Biochemist: The target is a toxin from cyanobacteria (Cyanophyceae), with this sequence: MAAQRELSPQAQEDLIEIWSYIAQFSEEAADRIIDTIYQKADLLAQSPYMGKERSELHPSLRSFVIEKYVLFYRPIEENGIEVVRVLHGARDIEQLL

The starting binder is a nanobody, numbered sequentially along its chain: QVQLQESGGGLVQPGGSLRLSCAASGSLSGEPLMGWYRQTPGNQRELVATITSSGITNYADSLKGRFTISRENAENTVYLQMNSLKPEDTAIYYCKYFYFPRTFKMIDYWGQGTQVTVSS

Predicted starting complex, target first:
């Protein structure tokens, strides 16, 4: 049974914004970064505790760096993860949580 | 299960204006990105502009300043205002609707296209 991966509404919007920003320069590059994020989320769904613990921000929150972005996620009880946010790496995370 | 209907294309003289519209209907989902593409014979579709459900716009660099994308949320409709049209803008213009579902990769839908012809 495949590990579950879900996107929160905010994460869905984060991906839209990432794609649309990059696509004005290159749709191929926009597609590639989304594919990379998807592949890493699949990996994390199979090993939910691999990312860095971020309990100082929220209970059960973890993070994983993907190029210039940070994927924030939490393990879910039925084996897998929920992607909570995907944010550019230098942003002030505390304001977004 | 999303249907897109473009309208507003036609023949216009150089320097003229057109306003394209695209109405989305059917099983609409989430907070989509909507946008316009165009295609000339023998070439790939090229992005023109996109708009998020929150109103954030992006334009292809080559087209900044003459085209404006906007949306009307209550109607699930996006518009492309095209000003100062040139013969080079002659193309089929396609509406695109896409989003990221909870569990799937990006899902997209295309309209049938509307012809814009800029000629004396």
């Amino acid at each position: 049974m495949a590990a579950q991966r879900e996107l929160s509404p905010q994460a869905q919007e984060d991906l839209i914004e990432i794609w649309s920003y990059i696509a004005q320069f290159s749709e191929e590059a926009a597609d590639r970064i989304i594919d990379t994020i998807y592949q890493k989320a699949d990996l994390l769904a199979q090993s939910p505790y691999m990312g860095k613990e971020r309990s100082e921000l929220h209970p059960s929150l973890r993070s994983f760096v993907i190029e210039k972005y940070v994927l924030f996620y939490r393990p879910i009880e039925e084996n897998g993860i929920e992607v909570v946010r995907v944010l550019h790496g230098a942003r002030d995370i505390e304001q977004l949580l | 299960q999303v249907q897109l209907q473009e309208s507003g294309g036609g023949l216009v003289q150089p320097g003229g204006s057109l306003r394209l519209s695209c109405a989305a209907s059917g099983s609409l989902s989430g907070e989509p990105l909507m946008g316009w593409y165009r295609q000339t014979p023998g070439n790939q579709r090229e992005l023109v502009a996109t708009i998020t459900s929150s109103g954030i716009t992006n334009y292809a660099d080559s087209l900044k300043g003459r085209f404006t994308i906007s949306r009307e949320n209550a109607e699930n409709t996006v518009y492309l205002q095209m000003n100062s049209l040139k013969p080079e803008d002659t193309a089929i213009y396609y509406c695109k609707y896409f989003y990221f579902p909870r569990t799937f990769k990006m899902i997209d839908y295309w309209g049938q296209g509307t012809q814009v012809t800029v000629s004396s």

How does it sit?

Structural biologist: All structures and binding effects here are model predictions, not experimental findings. The binder's L33 in CDR1 and T52, I56 and N58 in CDR2 line the target helix carrying I16, W19 and S20. In CDR3, F98 and F100 cover hydrophobic target side chains, while R102 and T103 meet the target's N-terminal strand. The framework joins in, with Y37 hydrogen-bonding to target E27.

Biochemist: Should I expect L33R to boost binding?

Structural biologist: No, expect a steep decline. Leucine nestles against target I16, W19 and S20, whereas the arginine variant finds no reliable pose. A long, charged side chain probably suits this largely nonpolar patch poorly.

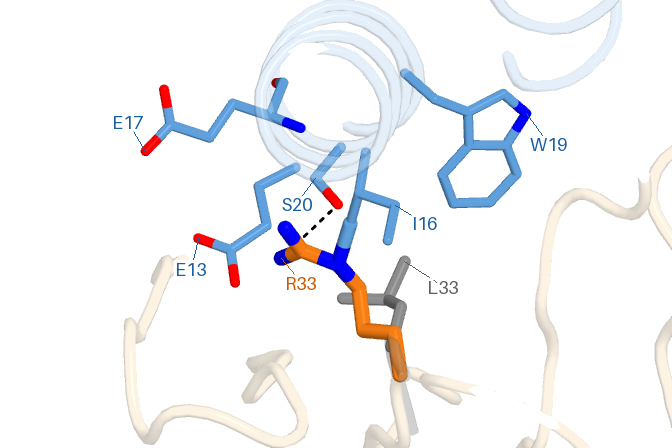
L33R near target I16, W19 and S20, with the old side chain gray, the new one orange and target residues blue. Each close-up shows one of several predicted models, with close polar atoms joined by dashes; the discussion ignores those that don't recur across predictions.

Biochemist: Does the T50P variant bind more tightly than the incumbent, our best design so far?

Structural biologist: No, far less tightly, by prediction. This CDR2 threonine only grazes target W19 and S20, yet with proline the placement becomes uncertain. Proline lacks a backbone NH and may distort the binder's strand.

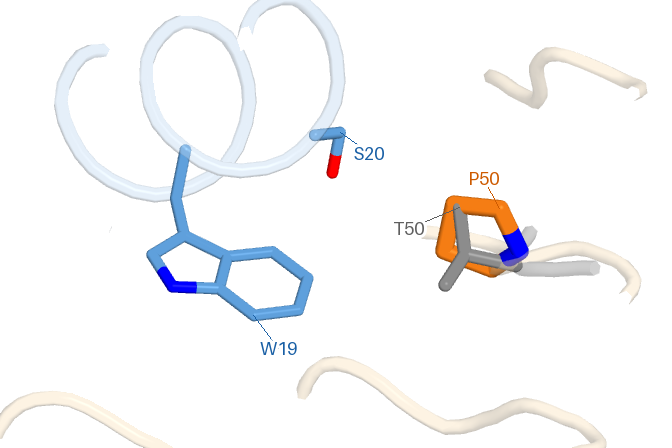
T50P beside target W19 and S20.

Biochemist: Following F98D, how does binding compare?

Structural biologist: It is predicted to be much worse. Phenylalanine rests against target W19, and with aspartate no dependable complex emerges. A short carboxylate presumably cannot cover the indole and is costly to bury.

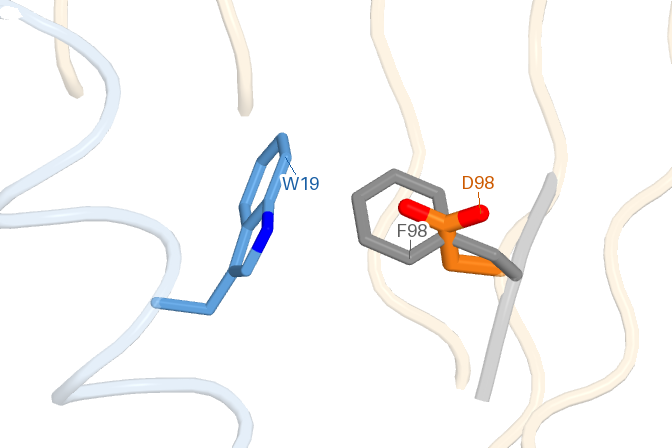
F98D at target W19, with the variant laid onto the earlier design's pose.

Biochemist: Does L33Y retain, exceed or fall short of the incumbent's binding?

Structural biologist: It falls far short in the model. Leucine's fit against target I16, W19 and S20 gives way to an uncertain pose. Tyrosine is uncharged, so size and shape likely matter here too.

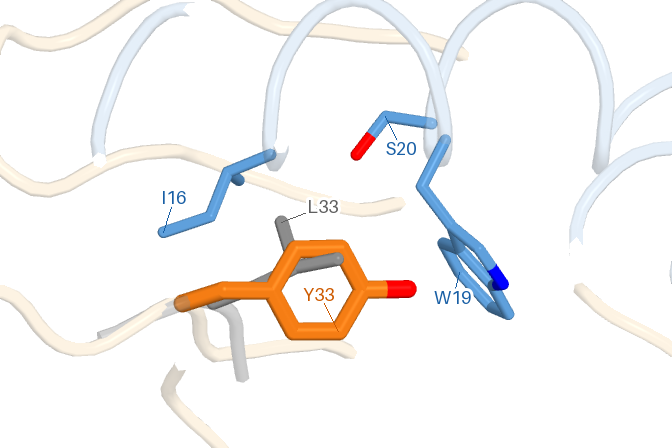
L33Y among target I16, W19 and S20.

Biochemist: Should I expect a boost from I56M with R102L?

Structural biologist: No, expect a decline. Methionine keeps isoleucine's contact with target E17. Arginine forms a salt bridge with target E6 and a backbone-to-backbone hydrogen bond with L7, but leucine merely leans on L7. The binder's T103 also loses its bond to target R5. A loosened grip on the strand is plausible, though neither mutation is isolated.

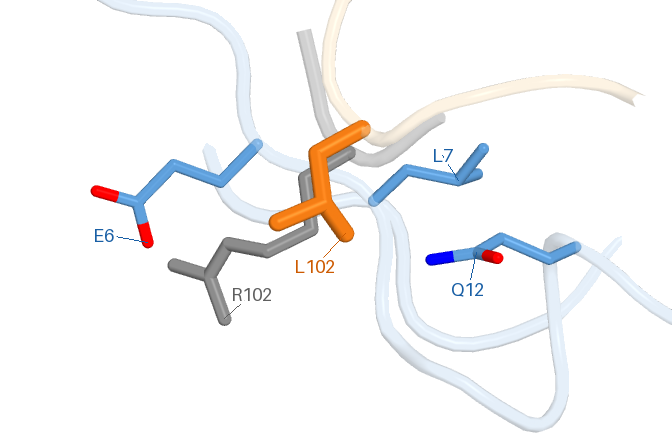
R102L near target E6, L7 and Q12.

Biochemist: Does combining E31S, T50L, Y99T and R102S tighten binding?

Structural biologist: No, predicted binding is about as tight as before, so the starting design stays. Positions 31 and 99 contribute little contact either way. S102 gives up arginine's bonds to the target strand, and the binder's L47 and F100 slip off target A23 and I34, respectively. However, L50 now presses against target W19 and S20, which may compensate.

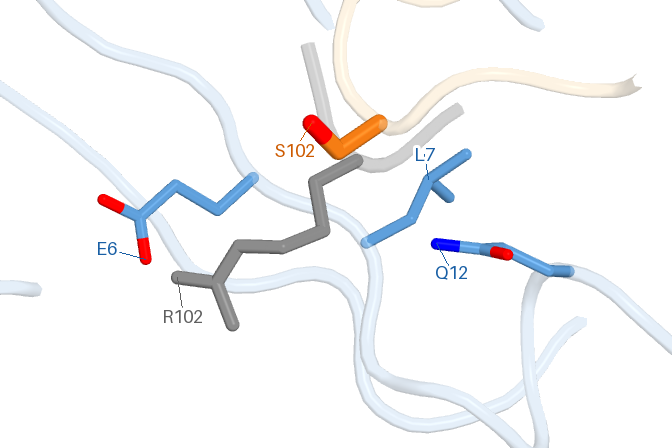
R102S beside target E6, L7 and Q12.

Biochemist: How does the binder compare after F100D?

Structural biologist: Its predicted binding is far worse, with no trustworthy pose. Phenylalanine spans target L15, I16 and I34, a hydrophobic cluster that would offer aspartate no partner for its charge.

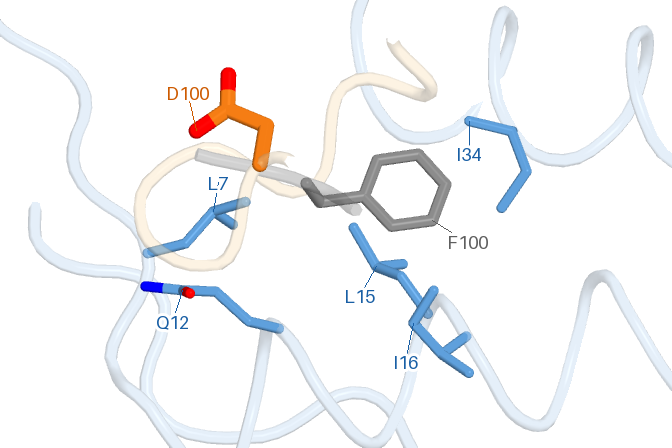
F100D near target L15, I16 and I34, with the variant laid onto the earlier pose.

Biochemist: Where does L33E with F100L stand against the incumbent?

Structural biologist: Far short of it in computed binding, and the docking is unresolved. Both original residues touch target I16. Glutamate brings charge to that nonpolar area and leucine is smaller than the ring it replaces, so either could be responsible.

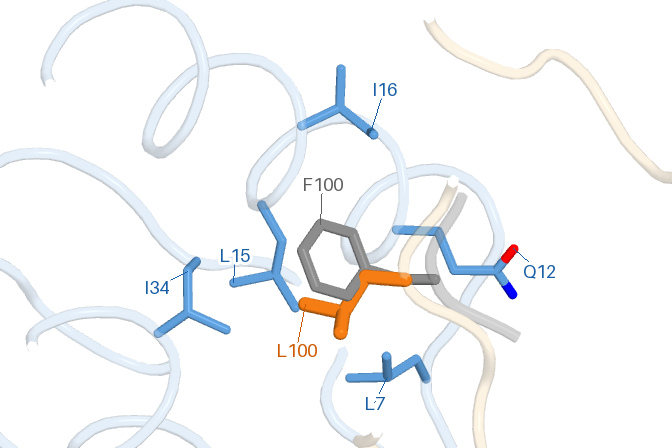
F100L near target L15, I16 and I34, with the variant overlaid on the earlier pose.

Biochemist: Should N58D, R102Y, T103V and F104M together improve binding?

Structural biologist: No, expect a large drop, with no settled binding mode. In the incumbent, N58 hydrogen-bonds to target S20 and Q24, R102 and T103 hold the target strand, and F104 skims target Y38. Disturbing both regions at once may be too much, but I cannot single out a mutation.

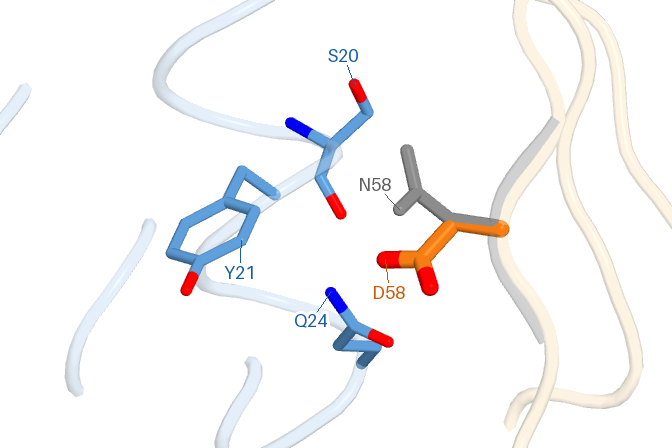
N58D by target S20, Y21 and Q24, with the variant laid onto the earlier pose.

Biochemist: Is the variant with R102Q and T103V a tighter binder?

Structural biologist: No, it is predicted to bind less tightly. The salt bridge to target E6 and the backbone bonds to L7 and R5 fade to glancing contacts. The binder's F100 gains contact with target W19, apparently too little to make up for that.

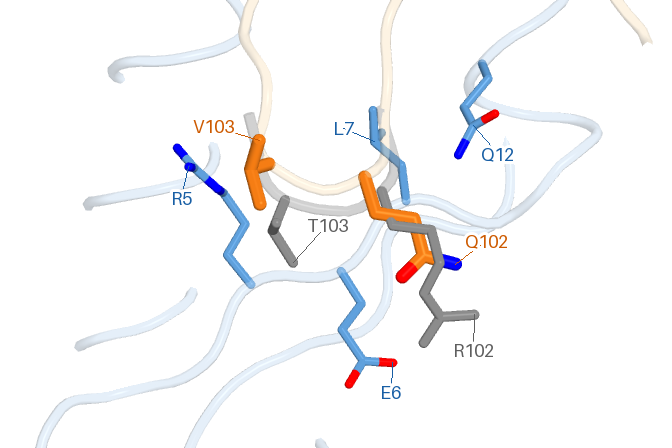
R102Q and T103V along target R5, E6, L7 and Q12.

Biochemist: Following P32N and N58Y, how does binding compare?

Structural biologist: It is predicted to be better, and both mutations carry forward. Position 32 goes from no steady contact to brushing target I16. Tyrosine trades asparagine's hydrogen bonds for packing against target S20 and Y21. In CDR3, F100 gains contact with target W19 and a backbone bond to Q12, and K105 gains one to target Y38, while T103 loses its bond to target R5. The ring's broader surface may help, though the pair shares the credit.

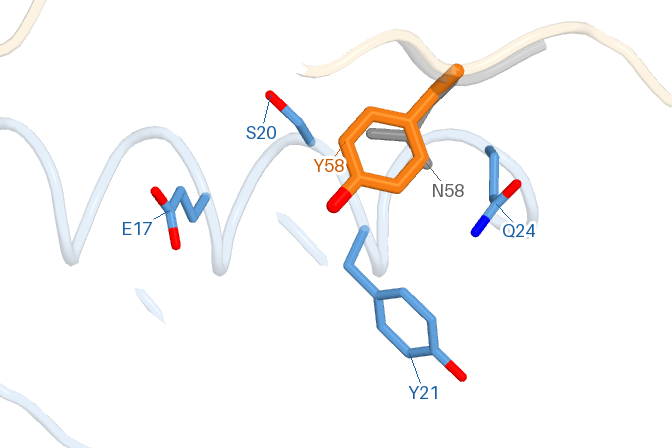
N58Y beside target E17, S20, Y21 and Q24.

Biochemist: Does F98M retain, exceed or fall short of that new incumbent?

Structural biologist: It exceeds it in predicted binding and takes its place. Methionine lies against target W19 just as phenylalanine does, while the binder's F100 loses its bond to target Q12 and M106 leaves target I34. These contacts don't explain the gain. Perhaps a flexible nonpolar chain fits the indole better.

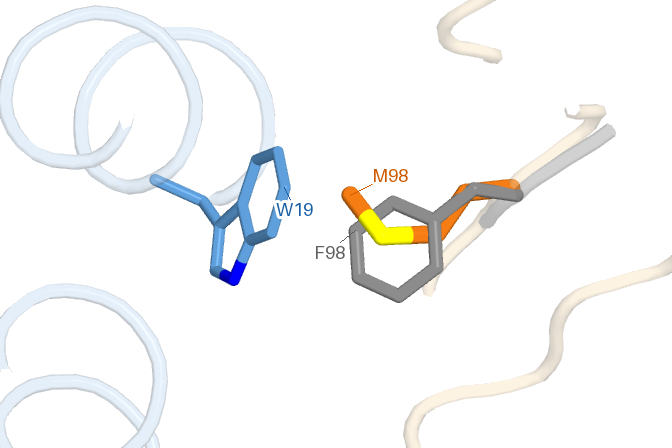
F98M against target W19.

Biochemist: Should I expect S54H with Y58F to boost binding?

Structural biologist: No, expect little change, so the incumbent stays. Histidine replaces serine's hydrogen bond to target E13 with packing. The binder's E31 shifts from target E13 to Q12, and F100 regains its Q12 bond. Phenylalanine covers target S20, Y21 and Q24 as the incumbent's tyrosine does, suggesting the hydroxyl is dispensable.

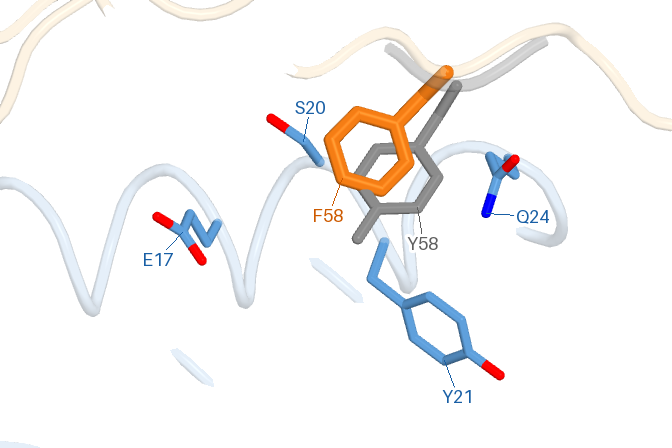
Y58F next to target E17, S20, Y21 and Q24.

Biochemist: Does a variant carrying S29P, P101T, T103G and K105E bind more tightly?

Structural biologist: Yes, more tightly in the prediction, and it becomes the incumbent. Position 29 stays clear of the target, and 101 still skims target L7 and Q12. G103 restores the backbone bond to target R5, while E105 gives up lysine's bond to target Y38. The binder's F104 moves from target E6 and V83 onto L15 and I37, and F100 swaps its target W19 contact for the Q12 bond. Removing proline and adding glycine may let CDR3 reseat itself, but no mutation is tested alone.

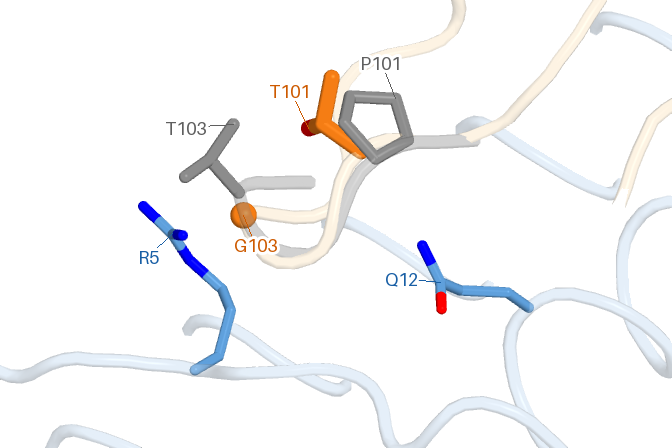
P101T and T103G near target R5 and Q12.

Biochemist: How does the binder compare following T52L?

Structural biologist: It is predicted to bind comparably, so threonine stays. Leucine keeps the contact with target I16 and adds E17, but the binder's I56 loses E17 and L33 loses target S20. The larger side chain seems to gain at its neighbours' expense.

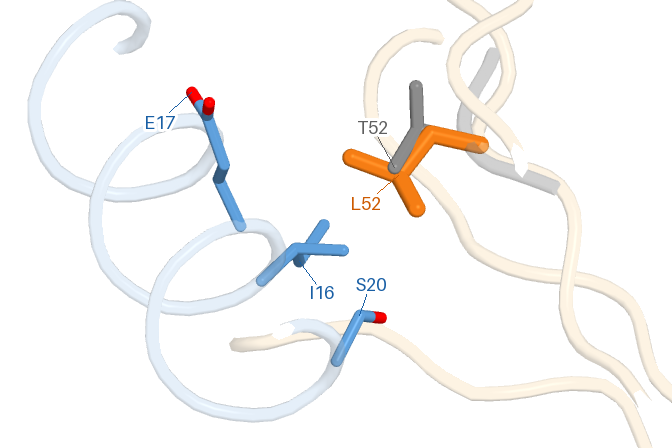
T52L among target I16, E17 and S20.

Biochemist: Does L33P with G103N match the incumbent, beat it or fall short?

Structural biologist: It is expected to fall far short. Proline keeps target I16 but loses W19 and S20, and asparagine loses glycine's bond to target R5. The binder's T52, S54 and I56 also let go of the helix, although M106 reaches target W19. Proline may unsettle that side of the interface, but asparagine could contribute too.

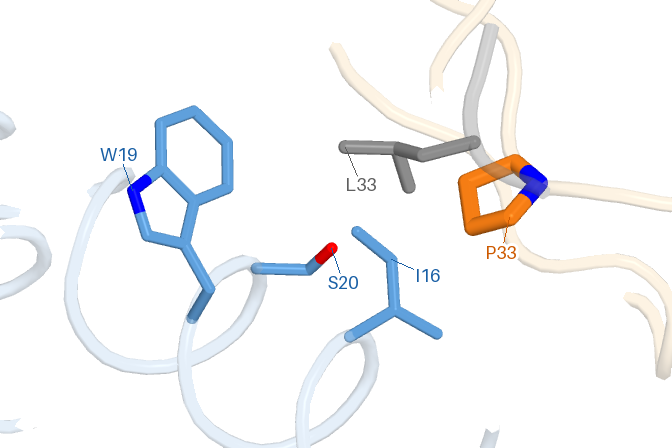
L33P beside target I16, W19 and S20.

Biochemist: Should I expect a boost from Y58K, K96H, F100L and R102K?

Structural biologist: No, expect a sharp decline, with no credible pose. The binder loses the Y58 ring on the target helix and the F100 ring in the hydrophobic cluster. Mostly neutral histidine is unlikely to keep K96's salt bridge to target E27, and lysine may not reproduce R102's pairing with target E6. The effects cannot be separated.

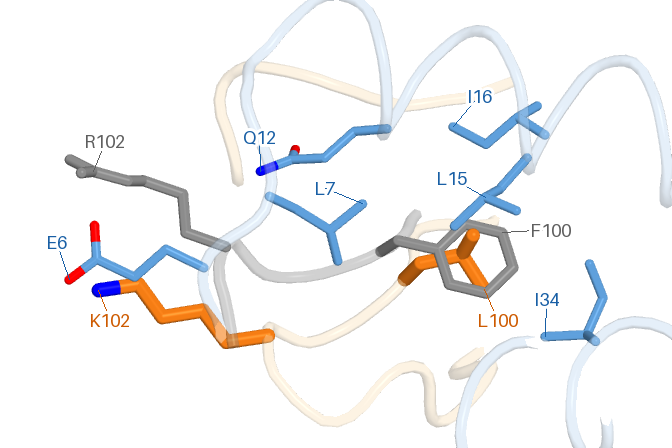
F100L and R102K near target E6, L7, Q12, L15, I16 and I34.

Biochemist: Which design is best overall?

Structural biologist: The one carrying S29P, P32N, N58Y, F98M, P101T, T103G and K105E. It is predicted to bind far better than the start, and its modelled interface is confident. Its sequence is: QVQLQESGGGLVQPGGSLRLSCAASGSLPGENLMGWYRQTPGNQRELVATITSSGITYYADSLKGRFTISRENAENTVYLQMNSLKPEDTAIYYCKYMYFTRGFEMIDYWGQGTQVTVSS

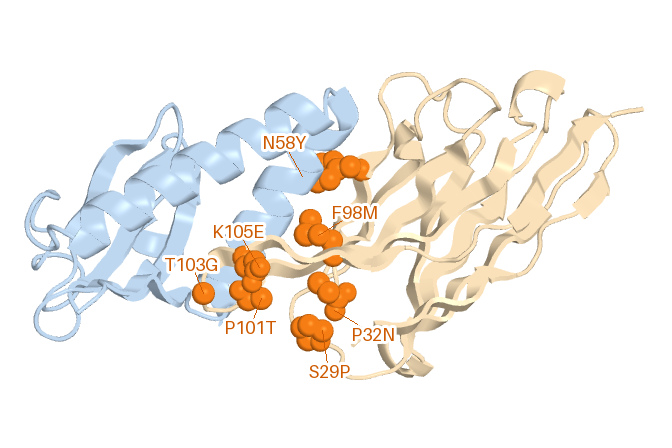
The final complex, with the target pale blue, the binder pale orange and side chains that differ from the start as orange spheres.

Biochemist: What does this target want from a binder?

Structural biologist: The predictions favor well-fitted nonpolar side chains at the centre: leucine at 33 against target I16 and W19, methionine at 98 on W19, and phenylalanine at 100 over L15, I16 and I34. An aromatic ring at 58 covers target S20, Y21 and Q24, and the binder's F104 lies against target residues including L15, I37 and Y38.

Around that centre, the favored design makes polar contacts. Its Y37 and K96 engage target E27, and its R102 and G103 bond to the target strand. Arginine looks the safest choice at 102, although one combination does as well with serine.

The predictions argue against arginine or tyrosine at 33, aspartate at 98 or 100, and proline at 50. Glutamate or proline at 33, charge at 58 and leucine at 100 also look risky, though that evidence comes only from combined mutations.